User: The target is the nucleotidyltransferase domain-containing protein from an Actinomycetes bacterium.
Target sequence: MAVREKYRGIARLPADWRERLTELPSVCAEHGVDLLYLFGSAARMLEGEGIPEDLDLAYVAAPRSDFFGFAQALSRVLRSDRVDLVDLDAASPVFAFEVVRTGRLLYRRSVERENAFELALTGRYRDEVVRLRRWAGWRTGGERCGPA
Starting nanobody, numbered straight along the chain like the target: QVQLVESGGGLVQAGGSLRLSCAVSGRTAVNNARGWFRQAPGKEREFVATIQWIVGKTLYADSVKGRFTISRDTAKNMVFLQMNSLKIEDTALYYCAVNEGAGRLRPMRPEDDDYWGQGTQVTVSS

Co-folded model of the target and the binder:
Amino acid sequence: MAVREKYRGIARLPADWRERLTELPSVCAEHGVDLLYLFGSAARMLEGEGIPEDLDLAYVAAPRSDFFGFAQALSRVLRSDRVDLVDLDAASPVFAFEVVRTGRLLYRRSVERENAFELALTGRYRDEVVRLRRWAGWRTGGERCGPA
Amino acid sequence: QVQLVESGGGLVQAGGSLRLSCAVSGRTAVNNARGWFRQAPGKEREFVATIQWIVGKTLYADSVKGRFTISRDTAKNMVFLQMNSLKIEDTALYYCAVNEGAGRLRPMRPEDDDYWGQGTQVTVSS
């Protein structure tokens, strides 16, 4: 019998998980979190029916945030340990861009904060894509353009 | 960026009905509260009704409870206010508002709301 390795032996998410999402803005404000996104399967079924295997959450915090304190508060409010939490400032630009593009914004402290983050992320993403193409071109072309 | 546009106001006789609409354009946090306020001439803006966007739970001011119904269409990003059994004292400019910081179902406060529409006039005649 196949079992999800990560969540083996952990109770499934509660049936009222959608309602519990309405409590997350308060948790964000209390923990200095400026932006919160829901992504993955839960984001895709948010307006529909069913219970996802887990909640994939991604956040942007002000400096001096406490990741473990925030994660604990989320698990308490959601009444589940089936919560994956990602710091978008620590994530790769490619992954963070995908979360912003395909995910659902659950909380923002302000439009200005969201715009600033997403503008900066677009720049990081563009720079990363350029770097990956240069690296791939260097490998496939067999020749390196001058020293940098 | 985020814009709210109310419609559906007008002149109606006491006892009549009107339906207000609020179209929201631009990106909002899906975990928001939306609601209606009203302001009669010379009075403070007062809370009328709110709806939690994800779960659809509602809350009403005591003065409109049983007569007004707030609802939403998530696909069209719209919020509505059905007003029945209208009274002369319901005459006011009605505003749509969005509060992206609402974690609990409670009356929205004007100072807490992030976005406002221009308002639509409702006038109830005898």
Structures and changes in binding alike come from computer prediction; nothing here has been measured at the bench. The starting sequence is the first baseline, and a mutant replaces it only if it is predicted to bind better. Take A102S, in CDR3. What does it do to predicted affinity for the target?

Reply: What Ala102 touches can't be said, because the starting design has no pose the model trusts. The mutation raises predicted affinity, so A102S joins the baseline. Ser102 itself makes no lasting contact with the target, so the contacts don't explain the gain.

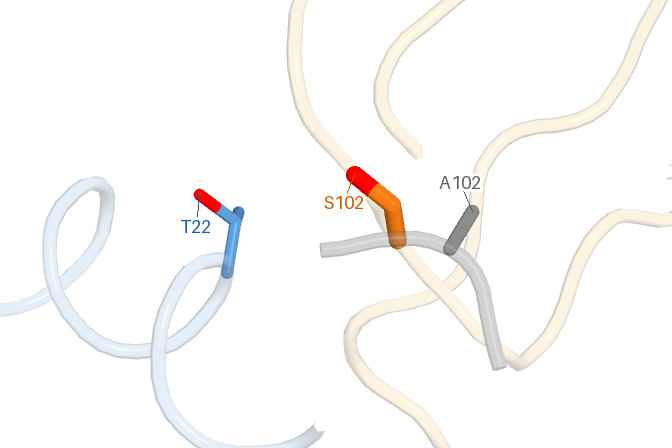
Close-up of A102S, with the old side chain in gray, the new one in orange and the target's Thr22 in blue. Throughout, dashed lines are the polar contacts of just the one model drawn; the discussion ignores those that don't recur across predictions.

User: Next is I54N, in CDR2. Does this mutant retain, exceed or fall short of the baseline's predicted binding?

Reply: In the baseline, the binder's Ile54 rests against the target's Arg18 and Leu46. The mutant falls far short of it in the predictions, and the baseline stays. The model no longer finds a placement it trusts, so there are no new contacts to read. A likely reason is that polar Asn gives up the greasy surface that Ile offers Leu46.

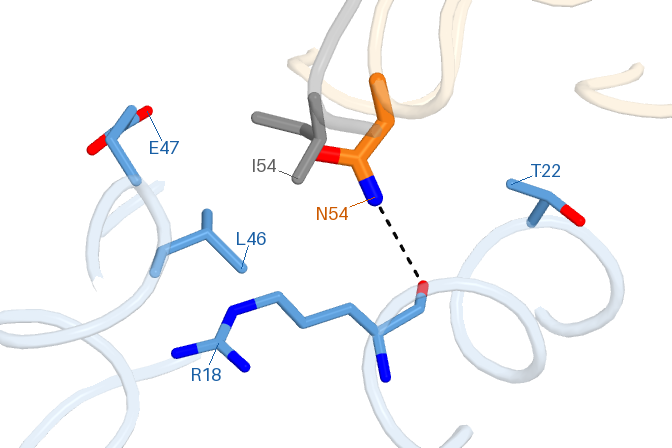
Close-up of I54N with the target's Arg18, Thr22, Leu46 and Glu47.

User: True or false: with R27P, in CDR1, the binder is no longer predicted to bind as well as the baseline.

Reply: Arg27 of the binder does two jobs. Its backbone hydrogen-bonds to the target's Arg108, and its positive side chain forms salt bridges with the target's Glu114 and Glu118. The statement is true: the mutant is predicted to bind much less well, and it is dropped. No reliable pose remains. Pro has no charge to offer the two glutamates, which probably accounts for at least part of the loss.

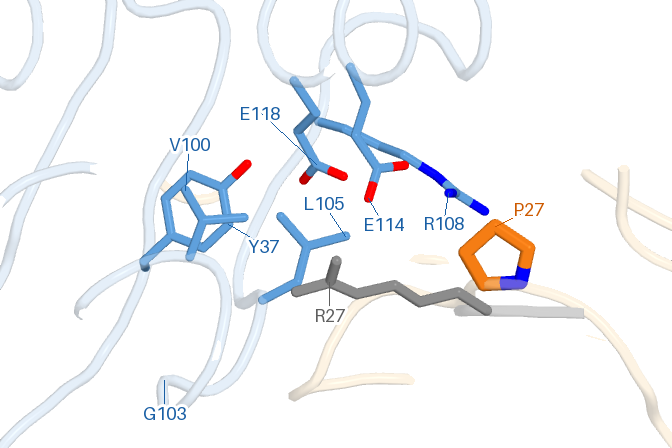
Close-up of R27P, the mutant laid onto the earlier design's pose, with the target's Tyr37, Val100, Gly103, Leu105, Arg108, Glu114 and Glu118.

User: Now Y115E, in CDR3. What happens to predicted affinity?

Reply: Tyr115 hydrogen-bonds to the target's Arg108. The mutation lowers predicted affinity, so Tyr115 stays in the baseline. One might hope for Glu115 to pair with the positive Arg108, but it holds no steady contact with the target. Ile54 gains a contact with the target's Glu47, which doesn't make up the difference. The loss probably reflects the missing Tyr contact.

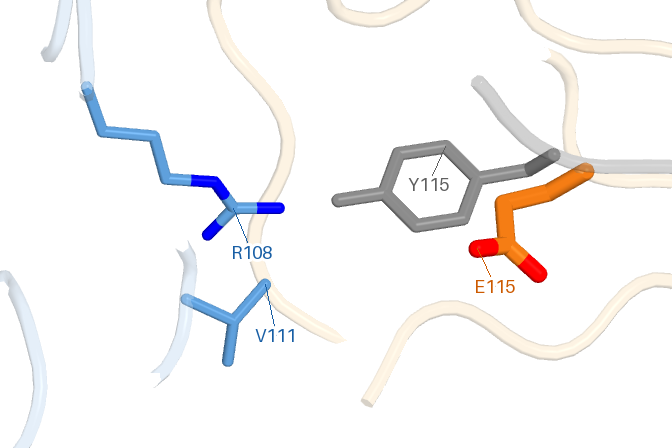
Close-up of Y115E with the target's Arg108 and Val111.

User: Try Y115W at the same position. Does it retain, exceed or fall short of the baseline's predicted binding?

Reply: The residue replaced is again Tyr115, with its hydrogen bond to the target's Arg108. The mutant roughly retains the baseline's predicted binding, and with no clear gain it isn't carried forward. Trp115 gives up that hydrogen bond and lies against the target's Val111 instead. Elsewhere, Lys57 picks up a contact with the target's Glu19, while Gln1 loses a hydrogen bond to the target's Asn115. Another large aromatic ring seems able to stand in for Tyr here, where a small acid could not.

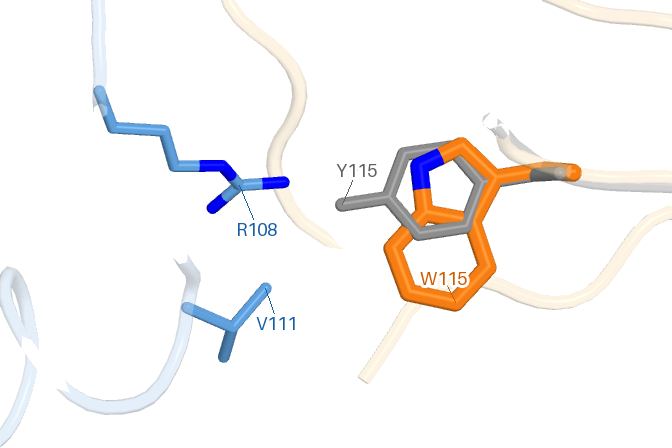
Close-up of Y115W with the target's Arg108 and Val111.

User: True or false: with D114L, one position earlier in CDR3, the binder is no longer predicted to bind as well as the baseline.

Reply: Asp114 has no steady contact with the target. The statement is false: the mutant is predicted to bind better, and D114L joins A102S in the baseline. Leu114 doesn't settle against the target either, and the hydrogen bond from Gln1 to the target's Asn115 disappears. The contacts leave this improvement unexplained.

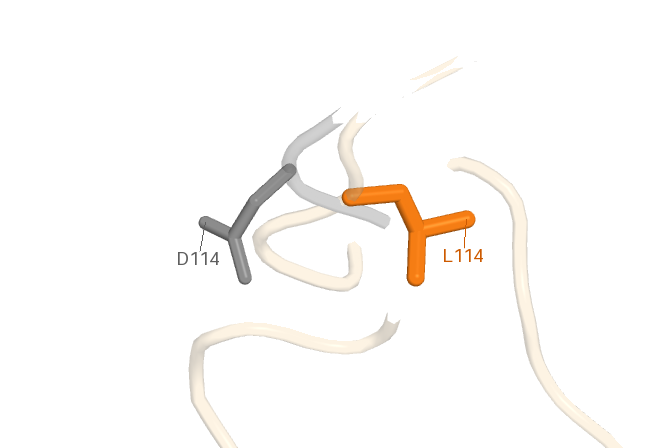
Close-up of D114L, where no target residue is close enough to be drawn.

User: What does V30E, in CDR1, do to predicted affinity?

Reply: Val30 sits against the target's Leu46 and Arg104, and its backbone hydrogen-bonds to the backbone of the target's Leu105. The mutation lowers predicted affinity, so Val30 stays. The backbone bond survives, and Glu30 even gains a salt bridge with Arg104. But it also brings its negative charge close to the target's Glu47 and loses the contact with Leu46. Repulsion and lost greasy contact probably outweigh the new salt bridge.

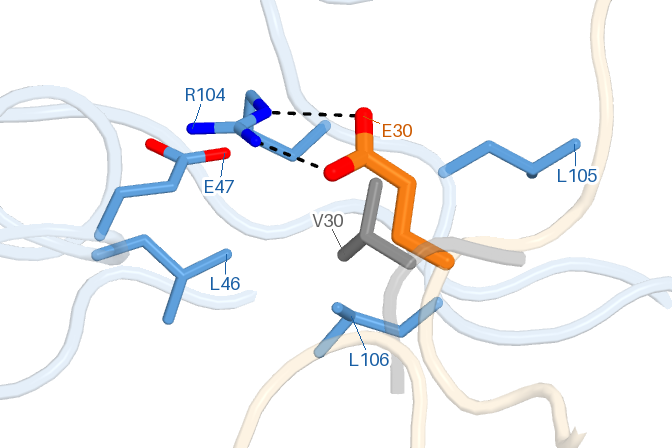
Close-up of V30E with the target's Leu46, Glu47, Arg104, Leu105 and Leu106.

User: Now two mutations together in CDR1, T28L and A29P. Does the double mutant retain, exceed or fall short of the baseline's predicted binding?

Reply: Thr28 only grazes the target's Leu105 and Arg108, while Ala29 lies against Leu106. The double mutant exceeds the baseline in the predictions, so both mutations are carried forward. Leu28 still does no more than graze the same two residues. Pro29 reaches further than Ala29 did, touching the target's Leu105, Leu106, Tyr107 and Arg108. That wider contact may help, but the pair was tried together, so neither mutation can be given the credit.

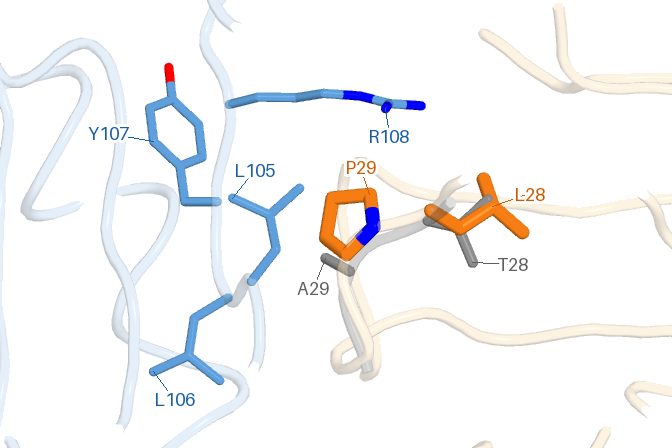
Close-up of T28L and A29P with the target's Leu105, Leu106, Tyr107 and Arg108.

User: True or false: with L28D, the binder is no longer predicted to bind as well as the baseline.

Reply: Leu28 makes only light contact with the target's Leu105 and Arg108. The statement is true: the mutant is predicted to bind less well, and Leu28 stays. Asp28 touches the same two residues just as lightly, but its neighbor Pro29 loses contact with Tyr107 and Arg108. Ile54 gains a contact with the target's Glu47, without rescuing the mutant. A charged side chain seems to suit this spot less well than a greasy one, even with the positive Arg108 nearby.

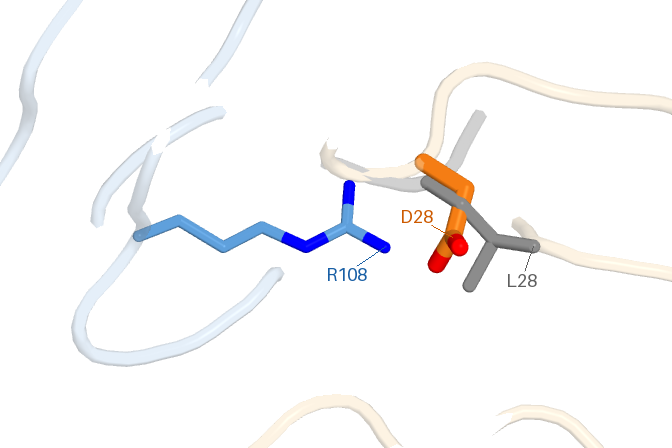
Close-up of L28D with the target's Arg108.

User: What does V55I, in CDR2, do to predicted affinity?

Reply: Val55 lies against the target's Arg18 and Glu19. The mutation leaves predicted affinity about unchanged, and the baseline keeps Val55. Ile55 holds on to Glu19 but not Arg18, while Ile54 gains a contact with the target's Glu47. The two side chains are both greasy and differ little in size, which fits so small an effect.

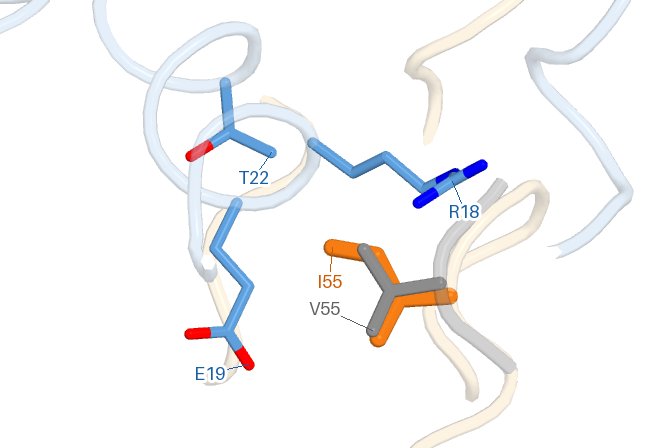
Close-up of V55I with the target's Arg18, Glu19 and Thr22.

User: Does P29N, in CDR1, retain, exceed or fall short of the baseline's predicted binding?

Reply: Pro29 touches the target's Leu105, Leu106, Tyr107 and Arg108. The mutant falls far short of the baseline in the predictions, and Pro29 stays. The model can't place this binder with any confidence, so what Asn29 touches is unknown. Polar Asn is probably a poor match for the two leucines.

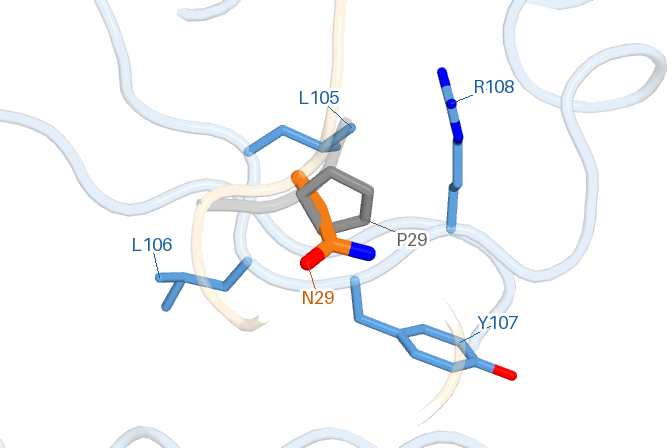
Close-up of P29N with the target's Leu105, Leu106, Tyr107 and Arg108.

User: True or false: with N31V, also in CDR1, the binder is no longer predicted to bind as well as the baseline.

Reply: Asn31 lies against the target's Leu106, and its side chain hydrogen-bonds to the backbone of Leu21. The statement is false: the mutant is predicted to bind better, and N31V joins the baseline. Val31 loses the hydrogen bond but lies against Leu21, Thr22, Pro25 and Leu106. Other contacts appear too: Val30 with Leu106, Ile54 with Leu21, and Glu100 with Arg108. A greasy side chain probably suits this largely greasy patch better than a polar one.

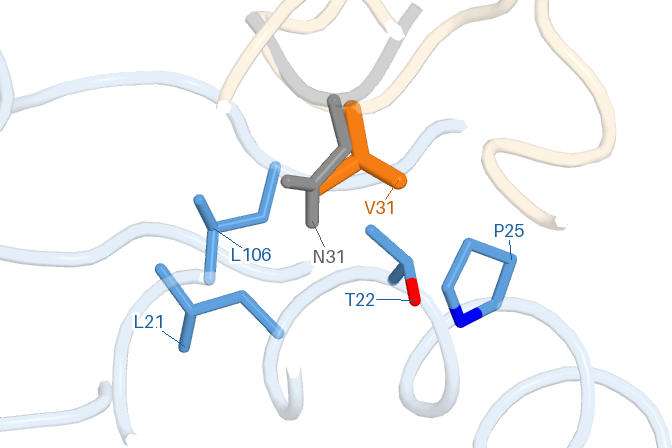
Close-up of N31V with the target's Leu21, Thr22, Pro25 and Leu106.

User: What does Q52Y, in CDR2, do to predicted affinity?

Reply: Gln52 makes only slight contact with the target's Thr22. The mutation lowers predicted affinity, so Gln52 stays. Tyr52, though larger, has no steady contact with the target at all. Losing so slight a touch hardly explains the drop, and the contacts offer nothing more.

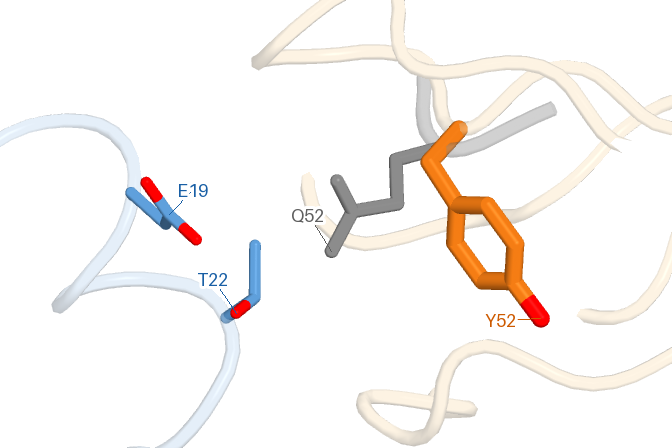
Close-up of Q52Y with the target's Glu19 and Thr22.

User: Does G103R, in CDR3, retain, exceed or fall short of the baseline's predicted binding?

Reply: Gly103 just brushes the target's Thr22. The mutant falls far short of the baseline in the predictions, and Gly103 stays. Arg103 actually makes a fuller contact with Thr22, but Val31 loses Leu21 and Lys57 loses its contact with Glu19. The likely reason is bulk: a long side chain where there was almost none seems to disturb better contacts nearby.

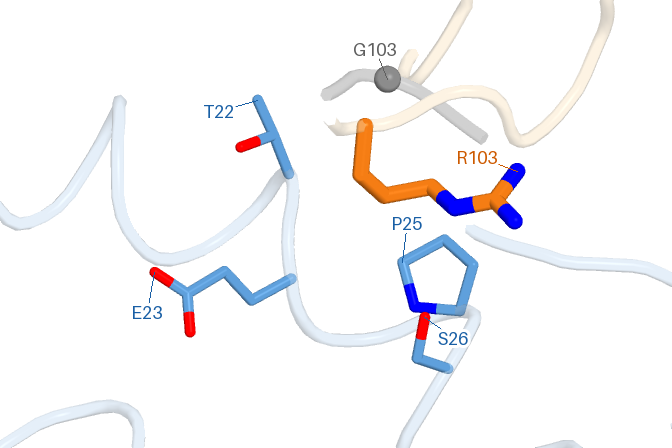
Close-up of G103R with the target's Thr22, Glu23, Pro25 and Ser26.

User: True or false: with K57P, in CDR2, the binder is no longer predicted to bind as well as the baseline.

Reply: Lys57 lies along the target's Glu19 and forms a salt bridge with it. The statement is true: the mutant is predicted to bind less well, and Lys57 stays. Pro57 has no steady contact with the target. Val31 also loses Leu21 and Leu106, and Ile54 loses Leu21. Pro can't replace the positive charge that Glu19 pairs with, which is probably part of the cost.

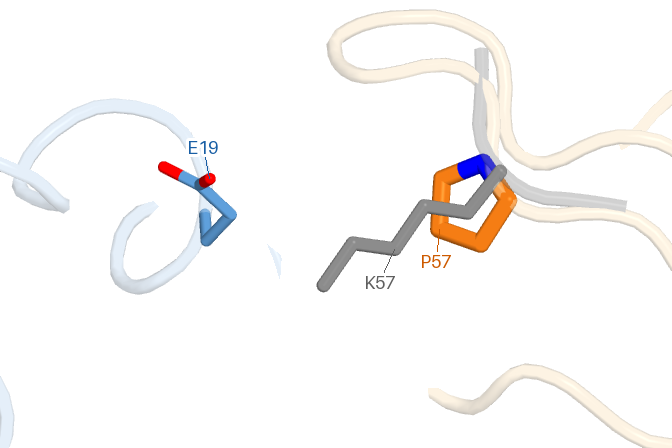
Close-up of K57P with the target's Glu19.

User: Back to position 54, with I54Q. What does it do to predicted affinity?

Reply: In the current baseline, Ile54 lies against the target's Arg18 and Leu21. The mutation lowers predicted affinity, so Ile54 stays. Gln54 only skims Arg18, Leu21 and Thr22. Around it, Val31 loses Leu106, Val55 loses Arg18 and Lys57 loses its contact with Glu19. As with Asn earlier, a polar side chain seems a weak substitute for a greasy one here.

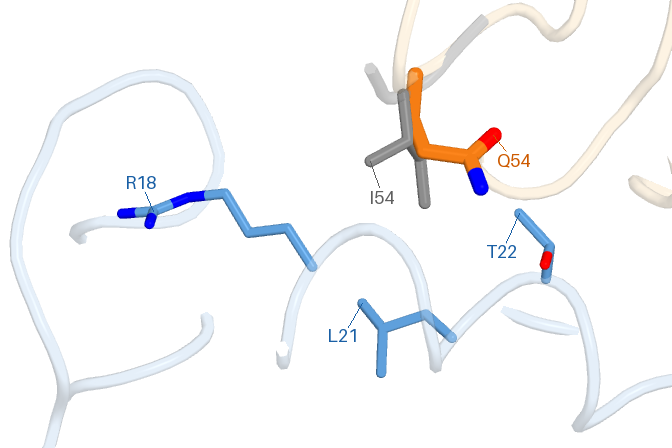
Close-up of I54Q with the target's Arg18, Leu21 and Thr22.

User: So which design is the overall best, and how does it compare with the start?

Reply: It is the baseline as it now stands, carrying T28L, A29P, N31V, A102S and D114L. It is predicted to bind far better than the starting nanobody, though the model is only moderately confident in its interface.
Best design: QVQLVESGGGLVQAGGSLRLSCAVSGRLPVVNARGWFRQAPGKEREFVATIQWIVGKTLYADSVKGRFTISRDTAKNMVFLQMNSLKIEDTALYYCAVNEGSGRLRPMRPEDDLYWGQGTQVTVSS

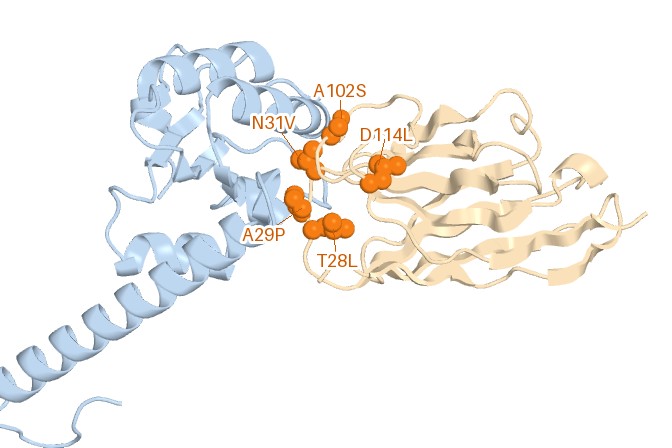
The whole complex of the best design, with the target in pale blue, the binder in pale orange and the side chains that differ from the start as orange spheres.

User: What, then, does this target want from a binder?

Reply: The predictions favor a greasy CDR1 laid along the target's Leu105 and Leu106, flanked by charges that match. At position 31, Val is favored over Asn. Position 30 favors Val over Glu, and position 28 favors Leu over Asp. Pro29 is strongly favored over Asn, but whether Pro29 or Leu28 brought the gain when they arrived together remains open.

In CDR2, position 54 wants a greasy side chain near Arg18 and Leu21, since both Asn and Gln are predicted to cost binding. Position 55 accepts Val or Ile.

For charge, the predictions favor keeping Arg27 opposite Glu114 and Glu118, and Lys57 opposite Glu19. In CDR3, Glu100 pairs with the target's Arg108, while Arg104 pairs with Glu23 and hydrogen-bonds to Ser26; neither was varied, so their worth is untested. Position 115 favors a large aromatic, Tyr or Trp, over Glu.

What to avoid is a negative charge at 30, near Glu47, and a long side chain at 103, where Gly is strongly favored over Arg. Gln52 is best left alone rather than changed to Tyr. Ser102 and Leu114 are worth keeping because the predictions favor them, though their contacts don't show why.